Researcher: The target is a methyltransferase domain-containing protein from Haloferax, possibly just one domain of it.

Its sequence is: MPDDALGLAMLDRFRGCLRAPCIYRDGADTGDAHIYEHYLVPSERWPESKWEFVESLRPPVLDVGCGAGQHALAIQDRGEVVAFDVSPNAVRTARARGVESALVGDMFDPPTESGRFETVLANGTQIGLAGSLGDLANLLASLSEYTTDTGELVVDSYDSTRIDSEEFFGYRPDSRTGIARRTFHVEYGDLRGPDLEFLLVSPERLREVASDAGLDVADVSYSAPESSYFKARLR

The starting nanobody is: EVQLVESGGGLVQPGRSLTLSCAASGFTISTYVNGWYRQAPGKQRELVAAIVYTVTNYADSVKGRFTISRDNAKNSIYLQMNSLRPEDTALYYCAATNLPPGRQYWGQGTQVTVSS

Predicted starting complex, target first:
Amino acid sequence: MPDDALGLAMLDRFRGCLRAPCIYRDGADTGDAHIYEHYLVPSERWPESKWEFVESLRPPVLDVGCGAGQHALAIQDRGEVVAFDVSPNAVRTARARGVESALVGDMFDPPTESGRFETVLANGTQIGLAGSLGDLANLLASLSEYTTDTGELVVDSYDSTRIDSEEFFGYRPDSRTGIARRTFHVEYGDLRGPDLEFLLVSPERLREVASDAGLDVADVSYSAPESSYFKARLR
Amino acid sequence: EVQLVESGGGLVQPGRSLTLSCAASGFTISTYVNGWYRQAPGKQRELVAAIVYTVTNYADSVKGRFTISRDNAKNSIYLQMNSLRPEDTALYYCAATNLPPGRQYWGQGTQVTVSS
């Protein structure tokens, strides 16, 4: 049974400091996890673009894979948010930071009522955990059951057609255009998190998968003109 | 053709100061987590300082002595190293890590040697 390495690192850093280094690992390759910088920067320090994104999310919001709760914490003052993550320590961190509704749960079986959310948010390449195009279609269809008739899914990925000029930690190319994977695990001192494998899909592939799930890709927004990272809205 | 180029290293006596610079080209550093790392002979590479937005973070061993800063107009980051000690001797690298996490760019490094 793998350890909750990333979640405990979040909790420790929130309470004070890390007790050991926290790293990503893919074989001999390692990288710093940057726990504070990635998960714990308070919203008053965010750049305008991040605030604009979060403000565009219509409550009620279901925050899928909420981590330490940065989005939920920023949204809950203006509307209902239900946040969940598989990591018990990520959820403890979110609660300690003041997230009002944070639950331990699995995105393949969300711990809340269906049909109620104007926004279902899966940020941090979370949908890539589905692992295959077919399973991704099943995941998108399942998550869409949690939206209202006017609601949307908000998801993100990396466009592998732009990645030749950008290297990722854990990157695995695929012969199919617009498809790639990212593979790694987190280590926190002696703790070893689960082996993670994220499917990465271009916007064109995402449109195909969404169509199989009965959804349209209504919007695609790259973080910068040269970037492979994008967010998408599905309806 | 992303590039990070460090400069400012050298040989200095204990108690003195150095400023390291890192110039970025091919991408905009302000949208990344920017950091300084160091690697002493026979040791693993360690994070020394990081900056994201206006928030800075430091390794305990350098707190109060080192300061990281960023100049967005020059697309550069800096490390001000004061009160240098022999144990600060290392090859110093700048790095940029994507938000959300995934990509990391590294410079070639600049040597800092603290010796009497």
């Amino acid at each position: 049974m793998p350890d909750d390495a990333l979640g405990l690192a979040m909790l420790d850093r929130f309470r004070g400091c890390l007790r050991a280094p926290c790293i990503y690992r893919d074989g001999a390759d390692t990288g710093d996890a940057h726990i504070y910088e990635h998960y714990l920067v308070p919203s008053e320090r965010w750049p305008e673009s991040k605030w604009e994104f979060v403000e565009s999310l219509r409550p009620p919001v279901l925050d899928v894979g909420c981590g330490a709760g940065q989005h939920a914490l920023a949204i809950q003052d203006r509307g209902e948010v239900v946040a969940f993550d598989v990591s018990p320590n990520a959820v403890r961190t979110a609660r300690a930071r003041g997230v009002e509704s944070a639950l331990v749960g699995d995105m393949f079986d969300p711990p809340t009522e269906s049909g109620r959310f104007e926004t279902v948010l899966a940020n941090g390449t979370q949908i890539g955990l589905a692992g295959s195009l077919g399973d991704l279609a099943n995941l998108l269809a399942s998550l869409s059951e949690y939206t209202t008739d006017t609601g949307e899914l908000v998801v993100d990925s990396y466009d592998s057609t732009r990645i030749d000029s950008e290297e990722f930690f854990g990157y695995r190319p695929d012969s199919r255009t617009g498809i790639a994977r990212r593979t790694f695990h987190v280590e926190y001192g002696d703790l070893r998190g689960p082996d993670l494998e994220f499917l990465l899909v271009s916007p064109e592939r995402l449109r195909e998968v969404a169509s199989d799930a009965g959804l349209d890709v209504a919007d695609v927004s790259y973080s910068a003109p040269e970037s492979s990272y994008f967010k998408a809205r599905l309806r | 053709e992303v590039q990070l180029v460090e400069s400012g290293g050298g040989l200095v006596q204990p108690g003195r100061s150095l400023t390291l610079s890192c110039a970025a080209s091919g991408f905009t550093i302000s949208t990344y987590v920017n950091g300084w790392y160091r690697q002493a002979p026979g040791k693993q590479r360690e994070l020394v300082a990081a900056i994201v937005y206006t928030v800075t973070n430091y390794a305990d061993s350098v707190k109060g002595r080192f300061t990281i800063s960023r100049d967005n107009a020059k697309n550069s980051i800096y490390l001000q190293m004061n009160s240098l000690r022999p144990e600060d001797t290392a090859l110093y690298y700048c790095a940029a890590t994507n938000l959300p996490p995934g990509r990391q760019y590294w410079g070639q490094g600049t040597q800092v040697t603290v010796s009497s």

What does the site look like?

Modeller: It combines helix residues such as R13, E37, H38 and R45, strand residues such as Y24 and D29 to D32, and loop residues such as H34, P47 and F169. Numbering runs sequentially along each chain, without an antibody scheme. Every structure and binding effect here is computed rather than measured.

Researcher: What does V33Y/Q104R do to the starting nanobody?

Modeller: It ranks worse, so the start remains the current lead. In CDR1, binder V33 rests against target H34 and E37, while Q104 in CDR3 only grazes the target. The variant has no reliable pose. Tyrosine may be too bulky at position 33, but the arginine could also be responsible.

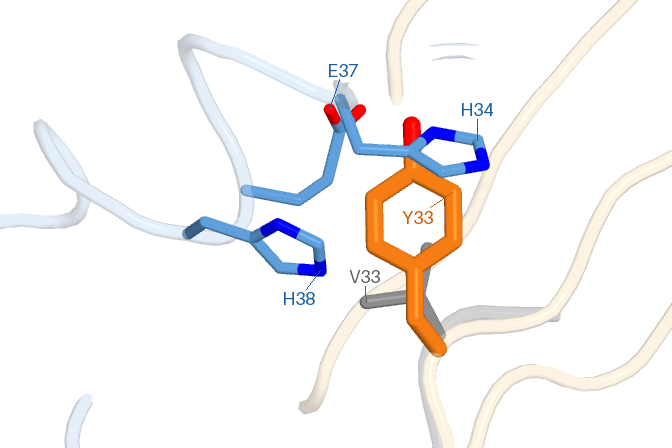
V33Y overlaid on the earlier pose near target H34, E37 and H38, with the old side chain gray, the new one orange and target residues blue. Throughout, dashed lines are the polar contacts of just the one model drawn; the discussion ignores those that don't recur across predictions.

Researcher: What about A50H in CDR2?

Modeller: The predicted effect is negative. Binder A50 lies just within reach of target H34 and E37, and with histidine the nanobody cannot be placed with confidence. There may be too little room for a ring.

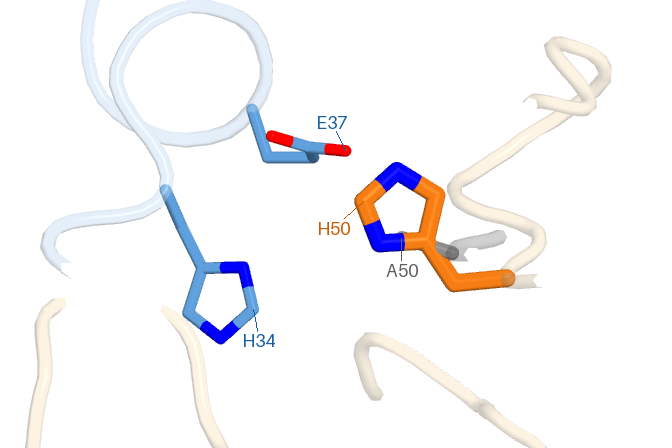
A50H beside target H34 and E37.

Researcher: How does V33I/Y53L fare?

Modeller: It is predicted to bind far more tightly and becomes the current lead. Binder I33 keeps valine's contacts with target H34 and E37, and its extra carbon may fill the space better. In CDR2, Y53 lies against target V41, W46 and P47, whereas L53 keeps only P47. Elsewhere, binder Q44 meets target P21, binder N57 hydrogen-bonds to target E37, and binder P101 settles against target R182, although framework Y37 loses its hydrogen bond to target H34. Neither substitution can take the credit alone.

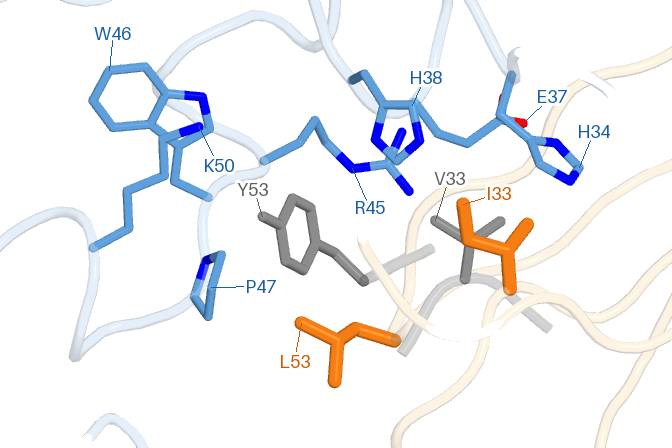
V33I/Y53L with target residues including H34, E37, W46 and P47.

Researcher: And N57D on that design?

Modeller: It is predicted to diminish binding. Binder N57, in CDR2, hydrogen-bonds to target R13 and E37. Aspartate forms a salt bridge with R13 and stays against target Y36, but it puts a negative charge beside E37. The backbone hydrogen bond between binder T54 and target R45 also goes. A neutral amide, able to donate and accept, probably suits these oppositely charged neighbours better.

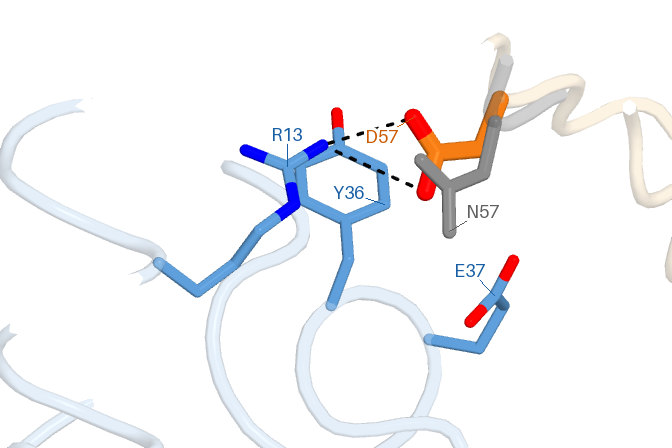
N57D among target R13, Y36 and E37.

Researcher: What happens with L99G in CDR3?

Modeller: This design ranks better and becomes the current lead. Leucine and glycine both merely brush target H38, so the benefit may come from letting the loop settle differently. Binder I33, P100 and P101 gain packing against target H38, Y24 and F169, respectively. In exchange, binder P100 loses its backbone hydrogen bond to target Y158, and binder R103 and Q104 lose their packing against target E167 and G31.

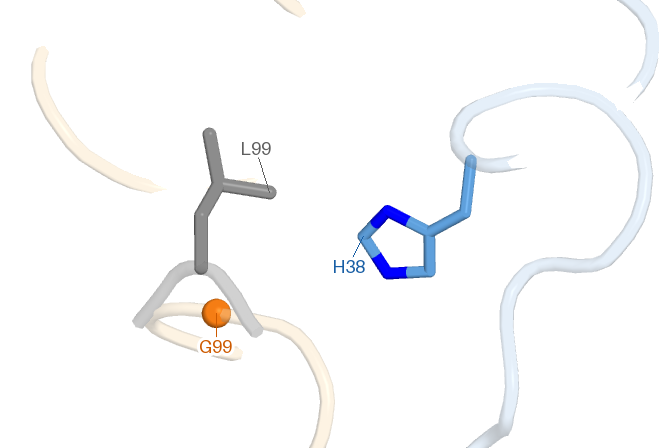
L99G near target H38.

Researcher: What is the prediction for L53R/G102D?

Modeller: It is predicted to be very damaging. Binder L53 sits against target P47, and G102 in CDR3 skims target Y24, T30, G31 and F169. No dependable pose emerges for the variant. Aspartate might crowd the space around glycine, or arginine might suit the nonpolar proline poorly.

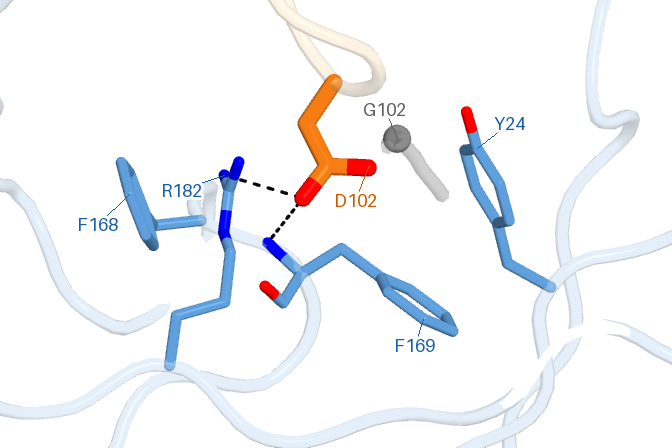
G102D with target Y24, F168, F169 and R182.

Researcher: And N98R in CDR3?

Modeller: It is predicted to be tolerated, ranking about the same, so the current lead stays. Binder N98 has only a glancing contact with target E167, and arginine finds no lasting partner despite that nearby negative charge. Binder Q104 gains packing against target G31, while binder T97 loses it against target H34.

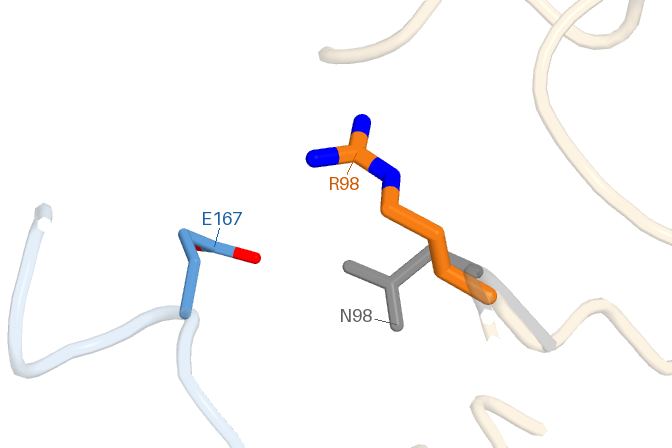
N98R near target E167.

Researcher: How about I33K/G102F/Q104T?

Modeller: That design ranks far worse. In the current lead, binder I33 nestles against target H34, E37 and H38, G102 lies lightly against the surface, and Q104 hydrogen-bonds with the backbone of target T30 and D32. The variant's placement is uncertain. Lysine may spoil the packing, phenylalanine may not fit, and threonine may be too short to replace glutamine, but these effects cannot be separated.

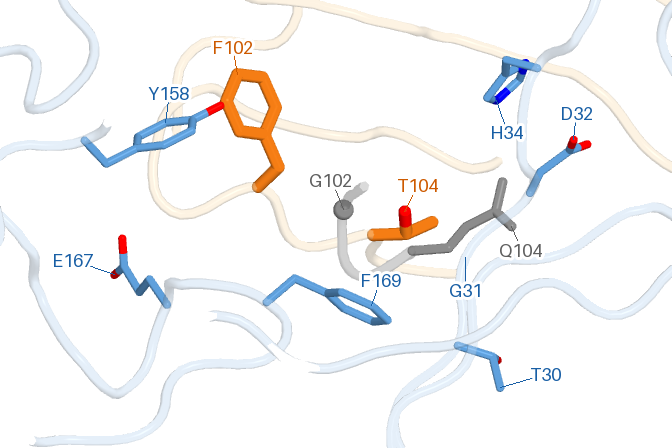
G102F/Q104T overlaid on the earlier pose, with target residues including T30, G31, D32 and F169.

Researcher: What does G99Y/R103G do?

Modeller: The predicted effect is strongly negative. Binder R103, in CDR3, forms a salt bridge with target D29 and a hydrogen bond to the backbone of target E166, and glycine has no side chain to offer either. Tyrosine adds bulk where G99 only grazes target H38. Without a trustworthy pose, either substitution or both could be the cause.

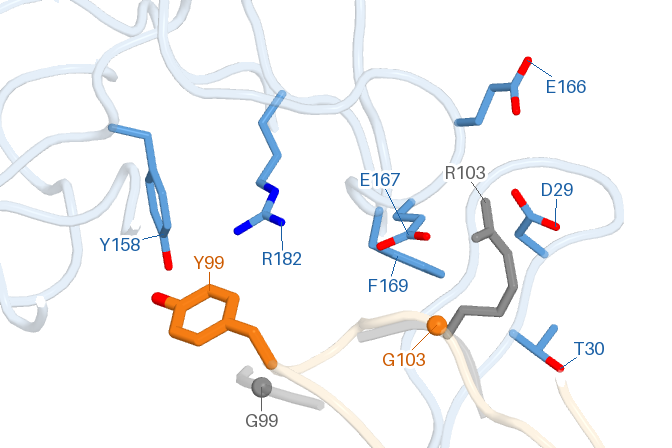
G99Y/R103G overlaid on the earlier pose, with target residues including D29, Y158, E166 and E167.

Researcher: And P101E alone?

Modeller: It is predicted to bind far more weakly. Binder P101, in CDR3, rests against target Y24, F169, R182 and F184, and the glutamate variant has no convincing pose. This largely aromatic patch probably prefers a compact nonpolar ring to a charge, even with R182 nearby. Proline may also hold the loop in shape.

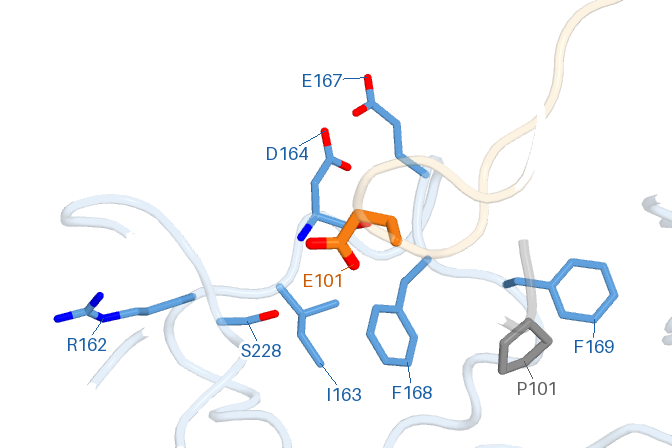
P101E overlaid on the earlier pose, with target residues including D164, E167, F168 and F169.

Researcher: Where does L53G/T54D/N57D rank?

Modeller: It ranks worse. Within CDR2, G53 gives up leucine's contact with target P47, while D54 keeps the backbone hydrogen bond to target R45. Binder D57 again pairs with target R13 at the price of sitting near the like charge of E37. That fits the result for N57D alone, though the other substitutions may contribute.

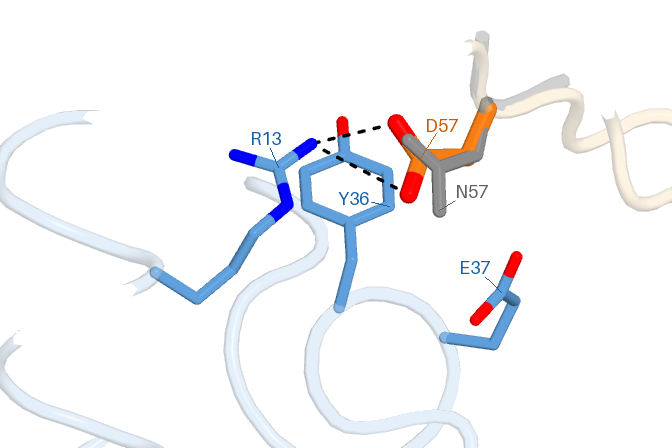
N57D with target R13, Y36 and E37 around it.

Researcher: What about L53M/N98R/R103H?

Modeller: It is predicted to diminish binding sharply. The new contacts cannot be assigned reliably. Histidine is shorter than arginine and mostly neutral, so it probably cannot keep binder R103's salt bridge with target D29. N98R is tolerated alone, which points toward position 103, although methionine replacing the leucine against target P47 cannot be excluded.

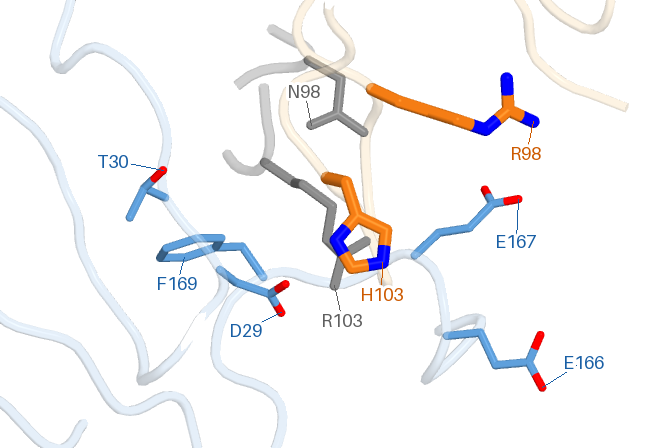
N98R/R103H overlaid on the earlier pose near target D29, T30, E166, E167 and F169.

Researcher: How does G99D compare with the current lead?

Modeller: It ranks far worse. Binder G99 scarcely reaches target H38, and aspartate makes no stable contact, so direct contacts do not explain the drop. Since glycine also outranks leucine, the loop may need a backbone shape that glycine adopts most easily.

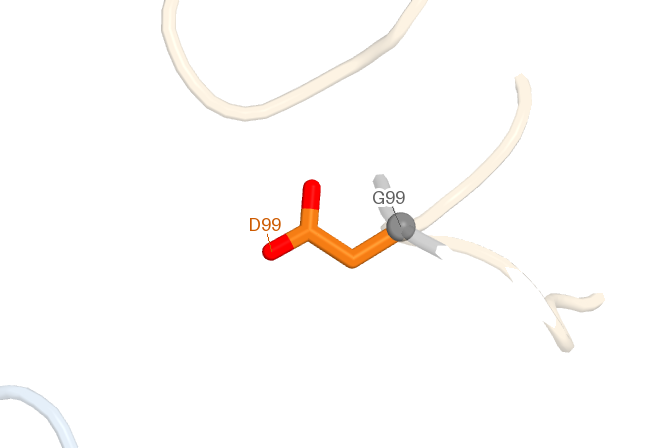
G99D, with no target residue close enough to be drawn.

Researcher: And T54N in CDR2?

Modeller: It is predicted to bind more weakly. Binder T54 makes a backbone hydrogen bond to target R45, whereas asparagine only brushes that residue. The backbone pairing of binder Q104 with target T30 is lost too. Aspartate keeps the R45 bond in the earlier triple substitution, so that bond does not strictly require threonine. Asparagine may shift how the loop sits.

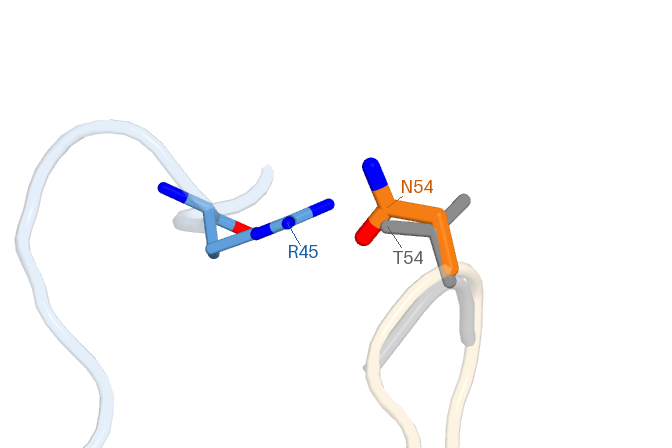
T54N beside target R45.

Researcher: What does N34M/L53Y/N98R do?

Modeller: The predicted effect is positive, and it becomes the current lead. Binder position 34, in CDR1, has no persistent target contact as either residue. Y53 lies against target P47 as leucine does, and R98 lacks asparagine's faint contact with target E167. Binder P100 gains packing against target Y39, while binder Q104 loses it against target D32. These contacts do not clearly explain the gain, and no single substitution can be credited.

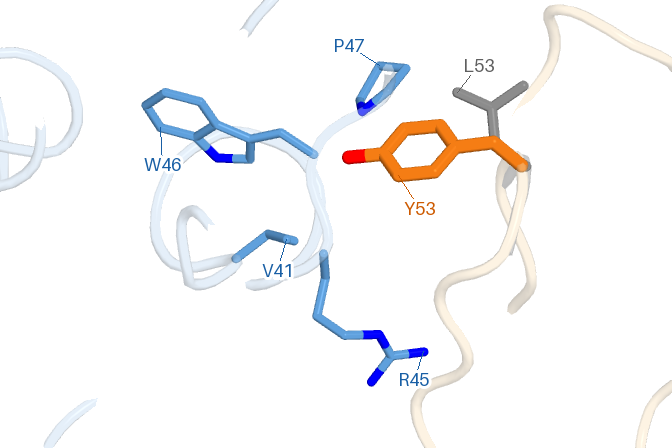
L53Y with target V41, R45, W46 and P47.

Researcher: Which design is best overall?

Modeller: That last one, which carries V33I/N34M/N98R/L99G relative to the start, with position 53 back to tyrosine. It ranks far better than the start, and its interface is predicted with confidence.

Its sequence is: EVQLVESGGGLVQPGRSLTLSCAASGFTISTYIMGWYRQAPGKQRELVAAIVYTVTNYADSVKGRFTISRDNAKNSIYLQMNSLRPEDTALYYCAATRGPPGRQYWGQGTQVTVSS

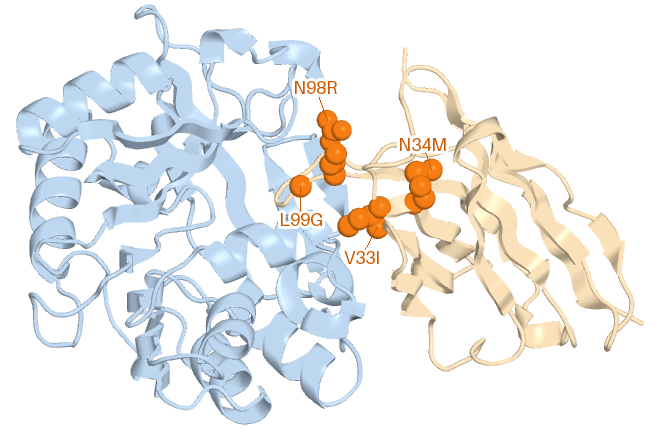
The whole final complex, with the target pale blue, the binder pale orange and side chains that differ from the start as orange spheres.

Researcher: What does this target want from a binder?

Modeller: In CDR3, the predictions favor glycine at 99, followed by prolines at 100 and 101 against the aromatic surface around target Y24, Y39, F169 and F184. They also favor keeping a small G102, R103 for its salt bridge with target D29, and Q104 for hydrogen bonds to the target's strand backbone, though that evidence comes from combined substitutions. Binder Y105 adds a hydrogen bond to target E167.

Elsewhere in the binder, they favor a medium, branched nonpolar residue at 33 against target H34, E37 and H38, tyrosine or leucine at 53 against target P47, threonine at 54 beside target R45, and neutral asparagine at 57 between target R13 and E37. Binder V52 and V55 add nonpolar packing, and framework Y37 hydrogen-bonds to target D32 and H34.

The clearest things to avoid, by these predictions, are acidic residues at binder positions 57, 99 and 101, histidine at 50 and asparagine at 54. Bulky or charged residues at 33 and 102, and the loss of arginine at 103, also appear only in designs that rank worse.